# Mutating a nanobody against HypA

The target is HypA from Gammaproteobacteria, a protein that helps deliver nickel to hydrogenases.

Target sequence: MHELSLCRALIDQLQQQAAVSGFSRVTQIWLEVGVLAAVVPEAMQFGFEAASHGTLAQGAQLHIIRLPAEAYCRACGVKTDIQQRYQPCPHCGEFQLEVVSGETLSVRELEVE

The binder is a nanobody with this starting sequence: QVQLQESGGGLVQAGGSLRLSCAASGSILGFYRLGWYRQAPGKQRELVAHSYRDGTTKYADSVKGRFTISRDNAKNTVYLQMNSLKPEDTAVYYCNAKLQVTEDMFINYWGQGTQVTVSS

Backbone model:
């Protein structure tokens, strides 16, 4: 359900971009997904296939690119890669990490006709 | 609607020359990168040449010195001059235009392709 709703939003974005950039069909999509974006890649693929039927993206290949997340420790000032939103700082051990990247989903590149 | 249409392909003997054209339905001045790719039967599509907005060009090693990419902005057309053709240049040649929408987002437009066949 979450991934299906994201796929519908993606297809709406593609339709809007098509009107601006002058294309009528999307054949490939490269989607950047942060590790903290709460997205299961396999569910995204399945949701995309379902949501794309009858749209400009029908039959398009979806490529999912996982991006690392980074956080800033408010206690010691270290910037570090993280895998989970709630983990201790690997430098000082405090639970003071503030996420700075890795929470978003964005289109990086399209192939169109 | 942005459309790319290739032409100029055909059958040519080894050592011969061809000039491919790619006509765009709109201005080519705004594209980040224009280029030519090719795909032989059973192989992956591969780069042949790129022309960047800043005037920089790049070529695949296999065609360097034999092929030249160029533009005619007034005609919204990209060319590929192919000299000293070899049988291994046989492929469908595709025109590509890469638009930069934002700093981090690109759109690639592709033509339908034109067949080049080089006989020995």
């Amino acid at each position: 359900m979450h991934e299906l709703s994201l796929c519908r939003a993606l297809i709406d974005q593609l339709q809007q971009q098509a009107a601006v950039s002058g294309f009528s069909r999307v054949t490939q999509i490269w989607l950047e997904v942060g590790v903290l974006a709460a997205v299961v890649p396999e569910a995204m693929q399945f949701g995309f296939e379902a949501a794309s039927h009858g749209t400009l993206a029908q039959g398009a290949q979806l490529h999912i690119i996982r991006l690392p997340a980074e956080a800033y420790c408010r206690a010691c000032g270290v910037k570090t890669d993280i895998q989970q939103r709630y983990q201790p700082c690997p430098h000082c051990g405090e639970f003071q990490l503030e996420v700075v990247s890795g929470e978003t989903l964005s289109v990086r590149e399209l192939e169109v006709e | 609607q942005v459309q790319l249409q290739e032409s100029g392909g055909g059958l040519v003997q080894a050592g011969g020359s061809l000039r491919l054209s790619c006509a765009a339905s709109g201005s080519i001045l705004g594209f980040y990168r224009l280029g030519w790719y090719r795909q032989a039967p059973g192989k992956q599509r591969e780069l042949v040449a790129h022309s960047y907005r800043d005037g920089t060009t790049k070529y695949a090693d296999s065609v360097k010195g034999r092929f030249t990419i160029s533009r005619d902005n007034a005609k919204n057309t990209v060319y590929l001059q192919m000299n000293s053709l070899k049988p291994e240049d046989t492929a469908v040649y595709y025109c590509n235009a890469k638009l930069q929408v934002t700093e981090d987002m690109f759109i690639n437009y592709w033509g339908q392709g034109t067949q080049v066949t080089v006989s020995s």

The site spans a target helix (Gln17, Ser21), the following loop (Gly22, Phe23) and a strand running from Val107 to Glu113. The binder's CDR3 loop pairs with that strand through backbone hydrogen bonds. Numbering is sequential along each chain, not by an antibody scheme.

All structures and binding effects here are computed, not measured. Each round mutates the reference, the best binder so far, which stays in place unless a replacement is stated.

## Round 1: Asp104Leu

Problem: Asp104, in CDR3, only grazes target Val107 and Arg108. Characterise the predicted binding outcome of Asp104Leu.

Solution: Predicted binding is greatly impaired, and no reliable pose emerges. Such faint contacts do not explain this; the loop may need a polar residue here.

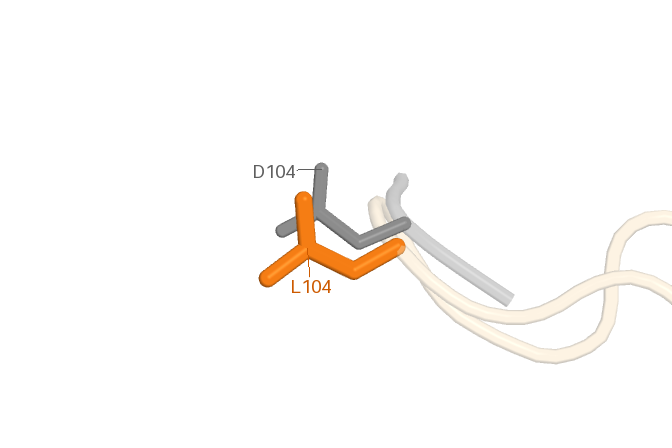
Asp104Leu, with no target residue close enough to draw; close-ups show old side chains in gray, new ones in orange and target residues in blue. Dashes in these pictures mark polar contacts in a single prediction; only those that persist from model to model count as bonds in the text.

## Round 2: Ile107Asp

Problem: CDR3's Ile107 packs against target Gln17, Phe23, Leu110 and Val112. Would you expect Ile107Asp to destabilise the complex?

Solution: Yes, severe destabilisation is predicted, with no trustworthy pose. Burying a charge in this largely hydrophobic pocket is probably costly.

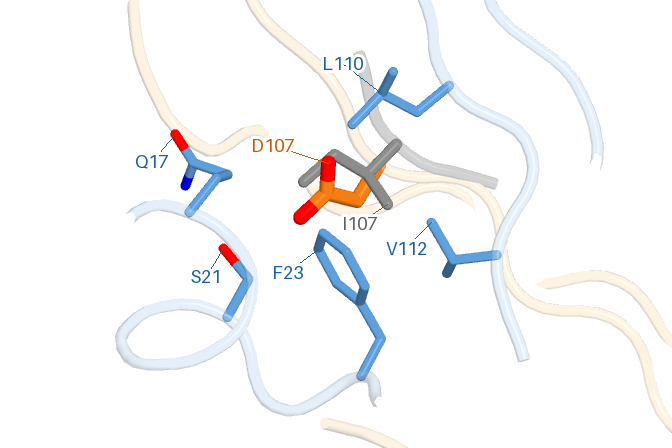
Ile107Asp with target Gln17, Phe23, Leu110 and Val112.

## Round 3: Asn108Tyr

Problem: Asn108, in CDR3, hydrogen-bonds to target Glu109, touches Glu111 and pairs with the Leu110 and Val112 backbone. Is Asn108Tyr likely to gain or lose affinity?

Solution: It is likely to lose affinity. Tyrosine keeps the pairing and touches both glutamates, but the hydrogen bond to target Glu109 disappears, as does binder Lys98's salt bridge. A neutral ring probably suits this acidic patch poorly.

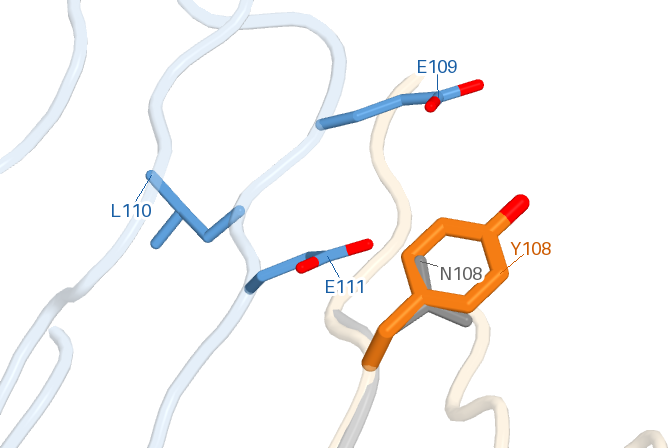
Asn108Tyr with target Glu109, Leu110 and Glu111.

## Round 4: Leu29Thr

Problem: Leu29, in CDR1, makes no lasting target contact. Explain what Leu29Thr is expected to do to binding.

Solution: It leaves predicted binding about the same. Threonine also stays clear of the target, which probably explains the indifference.

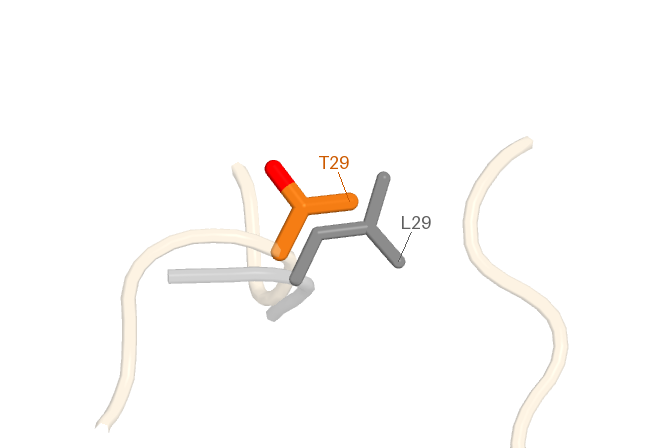
Leu29Thr, with no target residue close enough to draw.

## Round 5: Val101Ile

Problem: CDR3's Val101 brushes target Gln17 and Ser21. Characterise the predicted outcome of Val101Ile.

Solution: Predicted binding is impaired. The larger isoleucine packs against target Gln17, so the contacts offer no clear reason.

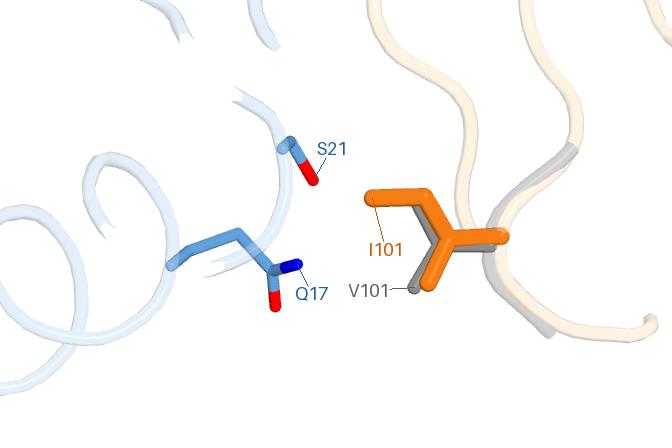
Val101Ile with target Gln17 and Ser21.

## Round 6: Phe106Ile and Tyr109Arg

Problem: In CDR3, Phe106 pairs with the backbone of target Arg108 and Leu110 and touches Glu109. Binder Tyr109 lies against target Phe23 and Val112 and hydrogen-bonds to Ser21's backbone. Would you expect Phe106Ile with Tyr109Arg to destabilise the complex?

Solution: Yes, it is likely destabilised. Isoleucine keeps phenylalanine's contacts, while arginine retains target Val112, bonds to Gly22's backbone instead of Ser21's and leaves Phe23. Lost aromatic packing may matter, but neither mutation is isolated.

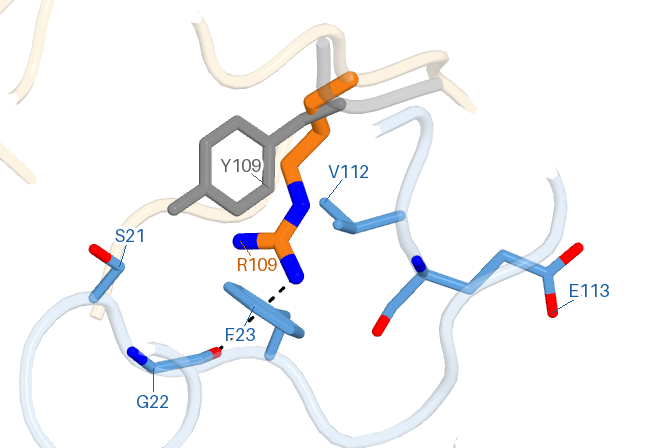
Tyr109Arg with target Ser21, Gly22, Phe23 and Val112.

## Round 7: Phe106Val and Ile107Tyr

Problem: Binder Phe106 lies along the target strand, and Ile107 occupies the hydrophobic pocket. Assess the likely affinity of the Phe106Val, Ile107Tyr variant.

Solution: It is likely to lose much affinity, and no dependable pose is found. Tyrosine may overfill the pocket, though valine could also contribute.

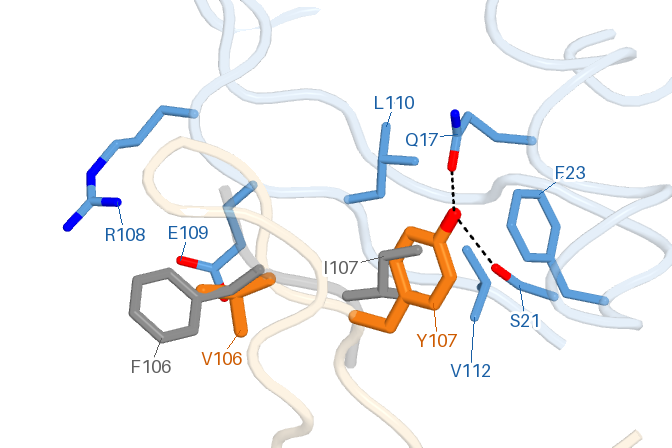
Ile107Tyr and Phe106Val with target Gln17, Phe23, Glu109, Leu110 and Val112.

## Round 8: Tyr109Asp

Problem: Binder Tyr109 covers target Phe23 and Val112 and bonds to Ser21's backbone. Explain the expected effect of Tyr109Asp.

Solution: It sharply impairs predicted binding, leaving no credible pose. A short, charged side chain presumably cannot cover this hydrophobic surface.

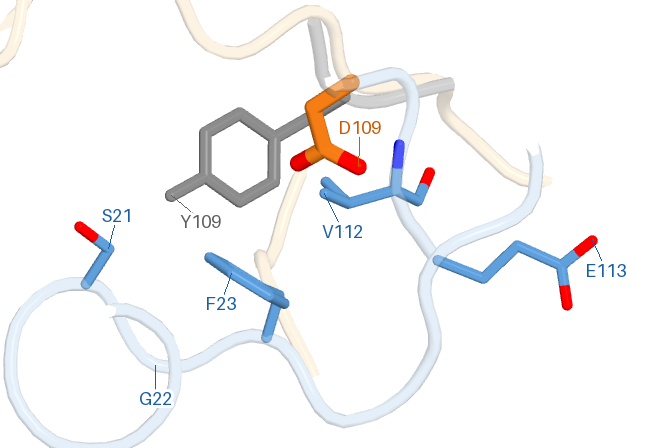
Tyr109Asp with target Ser21, Phe23 and Val112.

## Round 9: Asn108Arg

Problem: Binder Asn108 hydrogen-bonds to target Glu109 and touches Glu111. Characterise the predicted outcome of Asn108Arg.

Solution: Predicted binding improves, and this becomes the reference. Arginine keeps the backbone pairing, forms a salt bridge with target Glu109 and packs against Trp30 and Glu111. Matching the acidic patch apparently outweighs losing two hydrogen bonds, from binder Val2 to target Gly22 and binder Tyr109 to target Ser21.

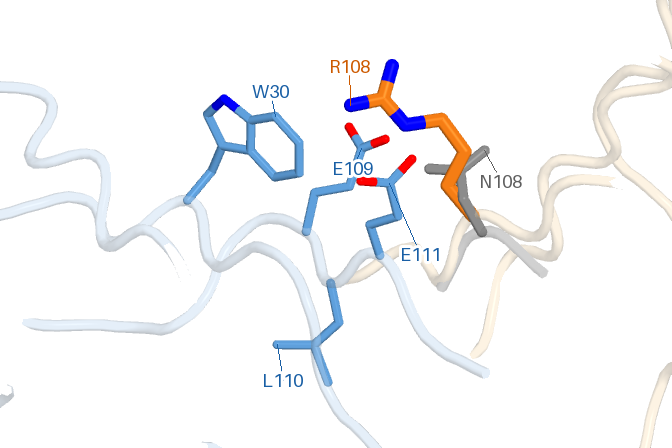
Asn108Arg with target Trp30, Glu109 and Glu111.

## Round 10: Lys98Met and Asp104Lys

Problem: In CDR3, Lys98 forms a salt bridge with target Glu109, while Asp104 grazes the target strand. Would you expect Lys98Met with Asp104Lys to destabilise the complex?

Solution: No, it is likely stabilised, and both mutations join the reference. Methionine only brushes target Glu109, and lysine target Arg108, but the binder's Val2 and Tyr109 hydrogen bonds return. Binder Arg108 may make the old salt bridge dispensable; neither mutation can be credited alone.

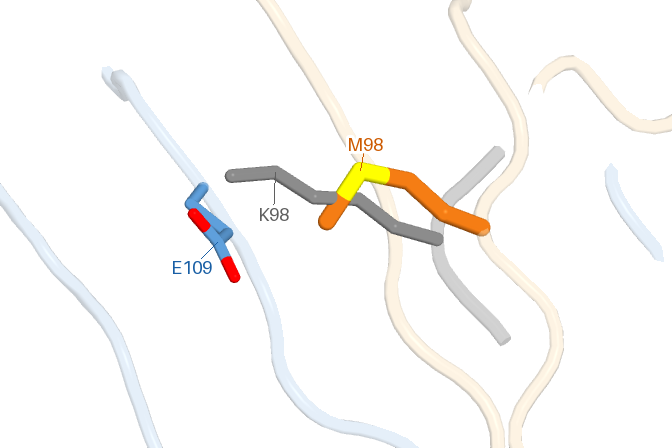
Lys98Met with target Glu109.

## Round 11: Phe106Gly

Problem: Binder Phe106's only steady contacts are now backbone bonds to target Arg108 and Leu110. Is Phe106Gly likely to gain or lose affinity?

Solution: A large loss is likely. The backbone bonds survive, but the binder's Val2 and Tyr109 hydrogen bonds go. Flexible glycine probably holds the strand shape less well.

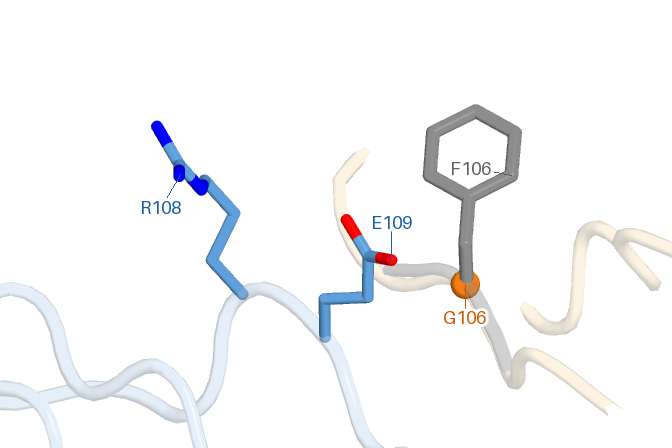
Phe106Gly with target Arg108 and Glu109.

## Round 12: Leu99Thr and Arg108Gly

Problem: CDR3's Leu99 grazes target Ser21, and binder Arg108 forms a salt bridge with target Glu109. Explain the expected effect of Leu99Thr with Arg108Gly.

Solution: The pair greatly impairs predicted binding. Threonine makes no lasting contact, and glycine keeps only backbone pairing. The missing salt bridge is a plausible cause, though the mutations are not separated.

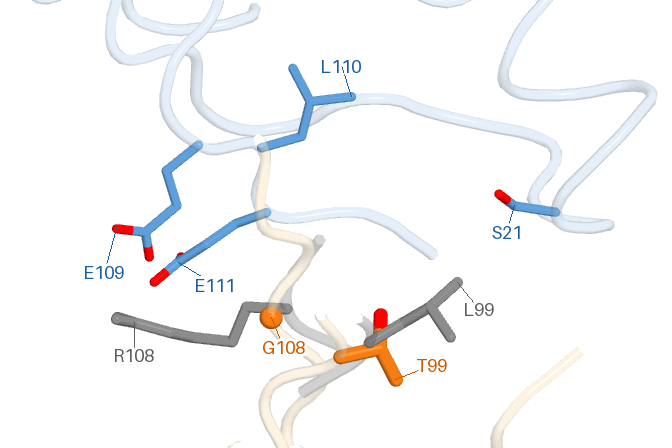
Arg108Gly and Leu99Thr with target Ser21, Glu109 and Glu111.

## Round 13: Ile107Trp

Problem: Binder Ile107 sits among target Gln17, Phe23, Leu110 and Val112. Characterise the predicted outcome of Ile107Trp.

Solution: Predicted binding is severely impaired. The binder takes a different pose, with tryptophan against target Gln13, Leu14, Gln17, Val107 and Leu110. The ring is probably too large for the original pocket.

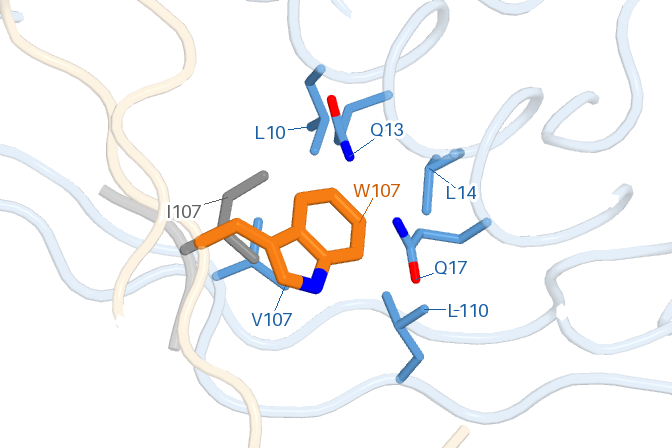
Ile107Trp with target Gln13, Leu14, Gln17, Val107 and Leu110.

## Round 14: Phe106Trp and Arg108Leu

Problem: Binder Phe106 and Arg108 both pair with the target strand, and the arginine binds target Glu109. Would you expect Phe106Trp with Arg108Leu to destabilise the complex?

Solution: Yes, strong destabilisation is likely. The pairing slides along the target: tryptophan touches Thr104 and bonds to Leu105 and Val107, while leucine touches Ser106 and bonds to Val107. Added bulk, lost charge or both may upset the alignment.

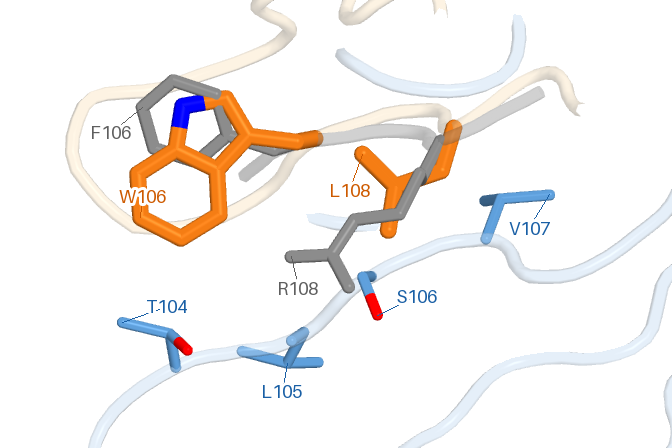
Arg108Leu and Phe106Trp with target Thr104, Leu105, Ser106 and Val107.

## Round 15: Leu99Arg

Problem: Binder Leu99 lightly touches target Ser21. Is Leu99Arg likely to gain or lose affinity?

Solution: Likely neither; predicted affinity holds. Arginine also just brushes target Ser21, suggesting a peripheral position.

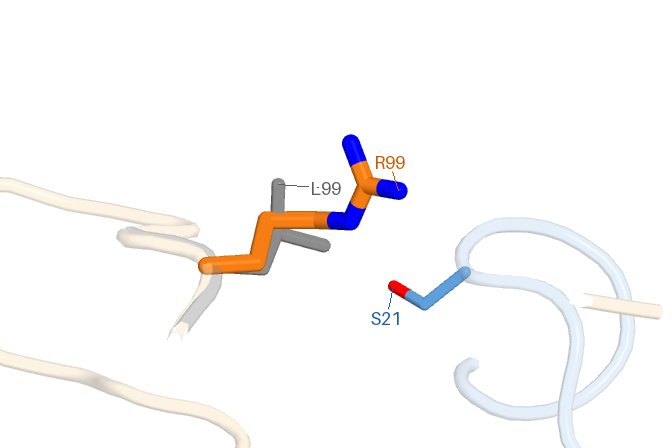
Leu99Arg with target Ser21.

## Round 16: Tyr109Trp

Problem: Binder Tyr109 rests on target Phe23 and Val112 and bonds to Ser21's backbone. Explain the expected effect of Tyr109Trp.

Solution: It enhances predicted binding and enters the reference. Tryptophan gives up the hydrogen bond but packs against all three residues, and binder Arg108 gains a salt bridge with target Glu111. The broader ring probably covers this surface better.

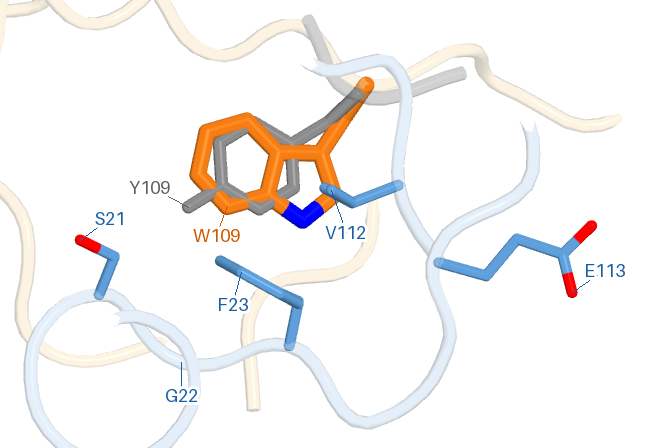
Tyr109Trp with target Ser21, Phe23 and Val112.

## Round 17: Leu99Lys

Problem: Binder Leu99 still only skims target Ser21. Characterise the predicted outcome of Leu99Lys.

Solution: Predicted binding is essentially unchanged. Lysine hydrogen-bonds to target Ser21's backbone, but water may compete for a bond at the interface's edge.

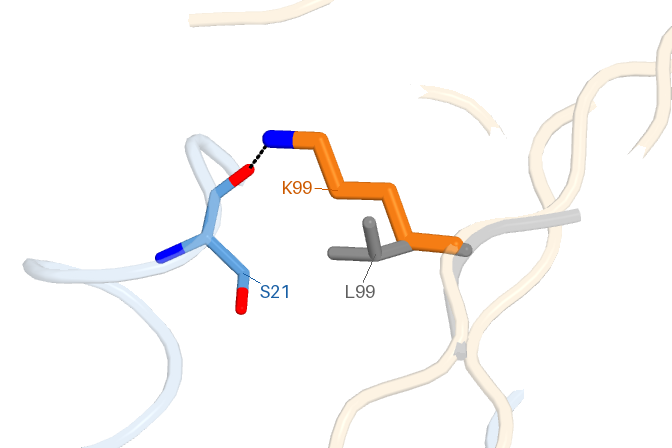
Leu99Lys with target Ser21.

## The final design

The best design carries Lys98Met, Asp104Lys, Asn108Arg and Tyr109Trp. Its predicted binding is far better than the starting nanobody's, and its interface is confidently modelled.

Final sequence: QVQLQESGGGLVQAGGSLRLSCAASGSILGFYRLGWYRQAPGKQRELVAHSYRDGTTKYADSVKGRFTISRDNAKNTVYLQMNSLKPEDTAVYYCNAMLQVTEKMFIRWWGQGTQVTVSS

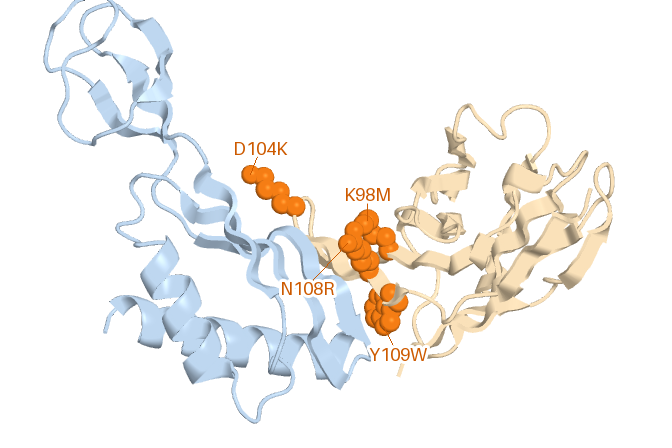
The final complex, with the target pale blue, the binder pale orange and mutated side chains as orange spheres.

## What HypA wants from a binder

The predictions favor a CDR3 whose residues 106 and 108 pair with the backbone of target Arg108, Leu110 and Val112. On one face, they favor a medium-sized hydrophobic residue, isoleucine, at binder 107 and a large aromatic, best of all tryptophan, at 109, both against target Phe23 and Val112. On the other, they favor arginine at binder 108 for target Glu109 and Glu111, with phenylalanine retained at 106. Binder Met105 adds packing against target Gln17, Val107 and Leu110, and framework Trp110 bonds to target Glu111.

The predictions also favor keeping binder Val101 and the Met98 and Lys104 pair, while positions 29 and 99 look tolerant. They argue against aspartate at 107 or 109, bulky rings at 107, tyrosine at 108, leucine at 104 and glycine within the paired strand.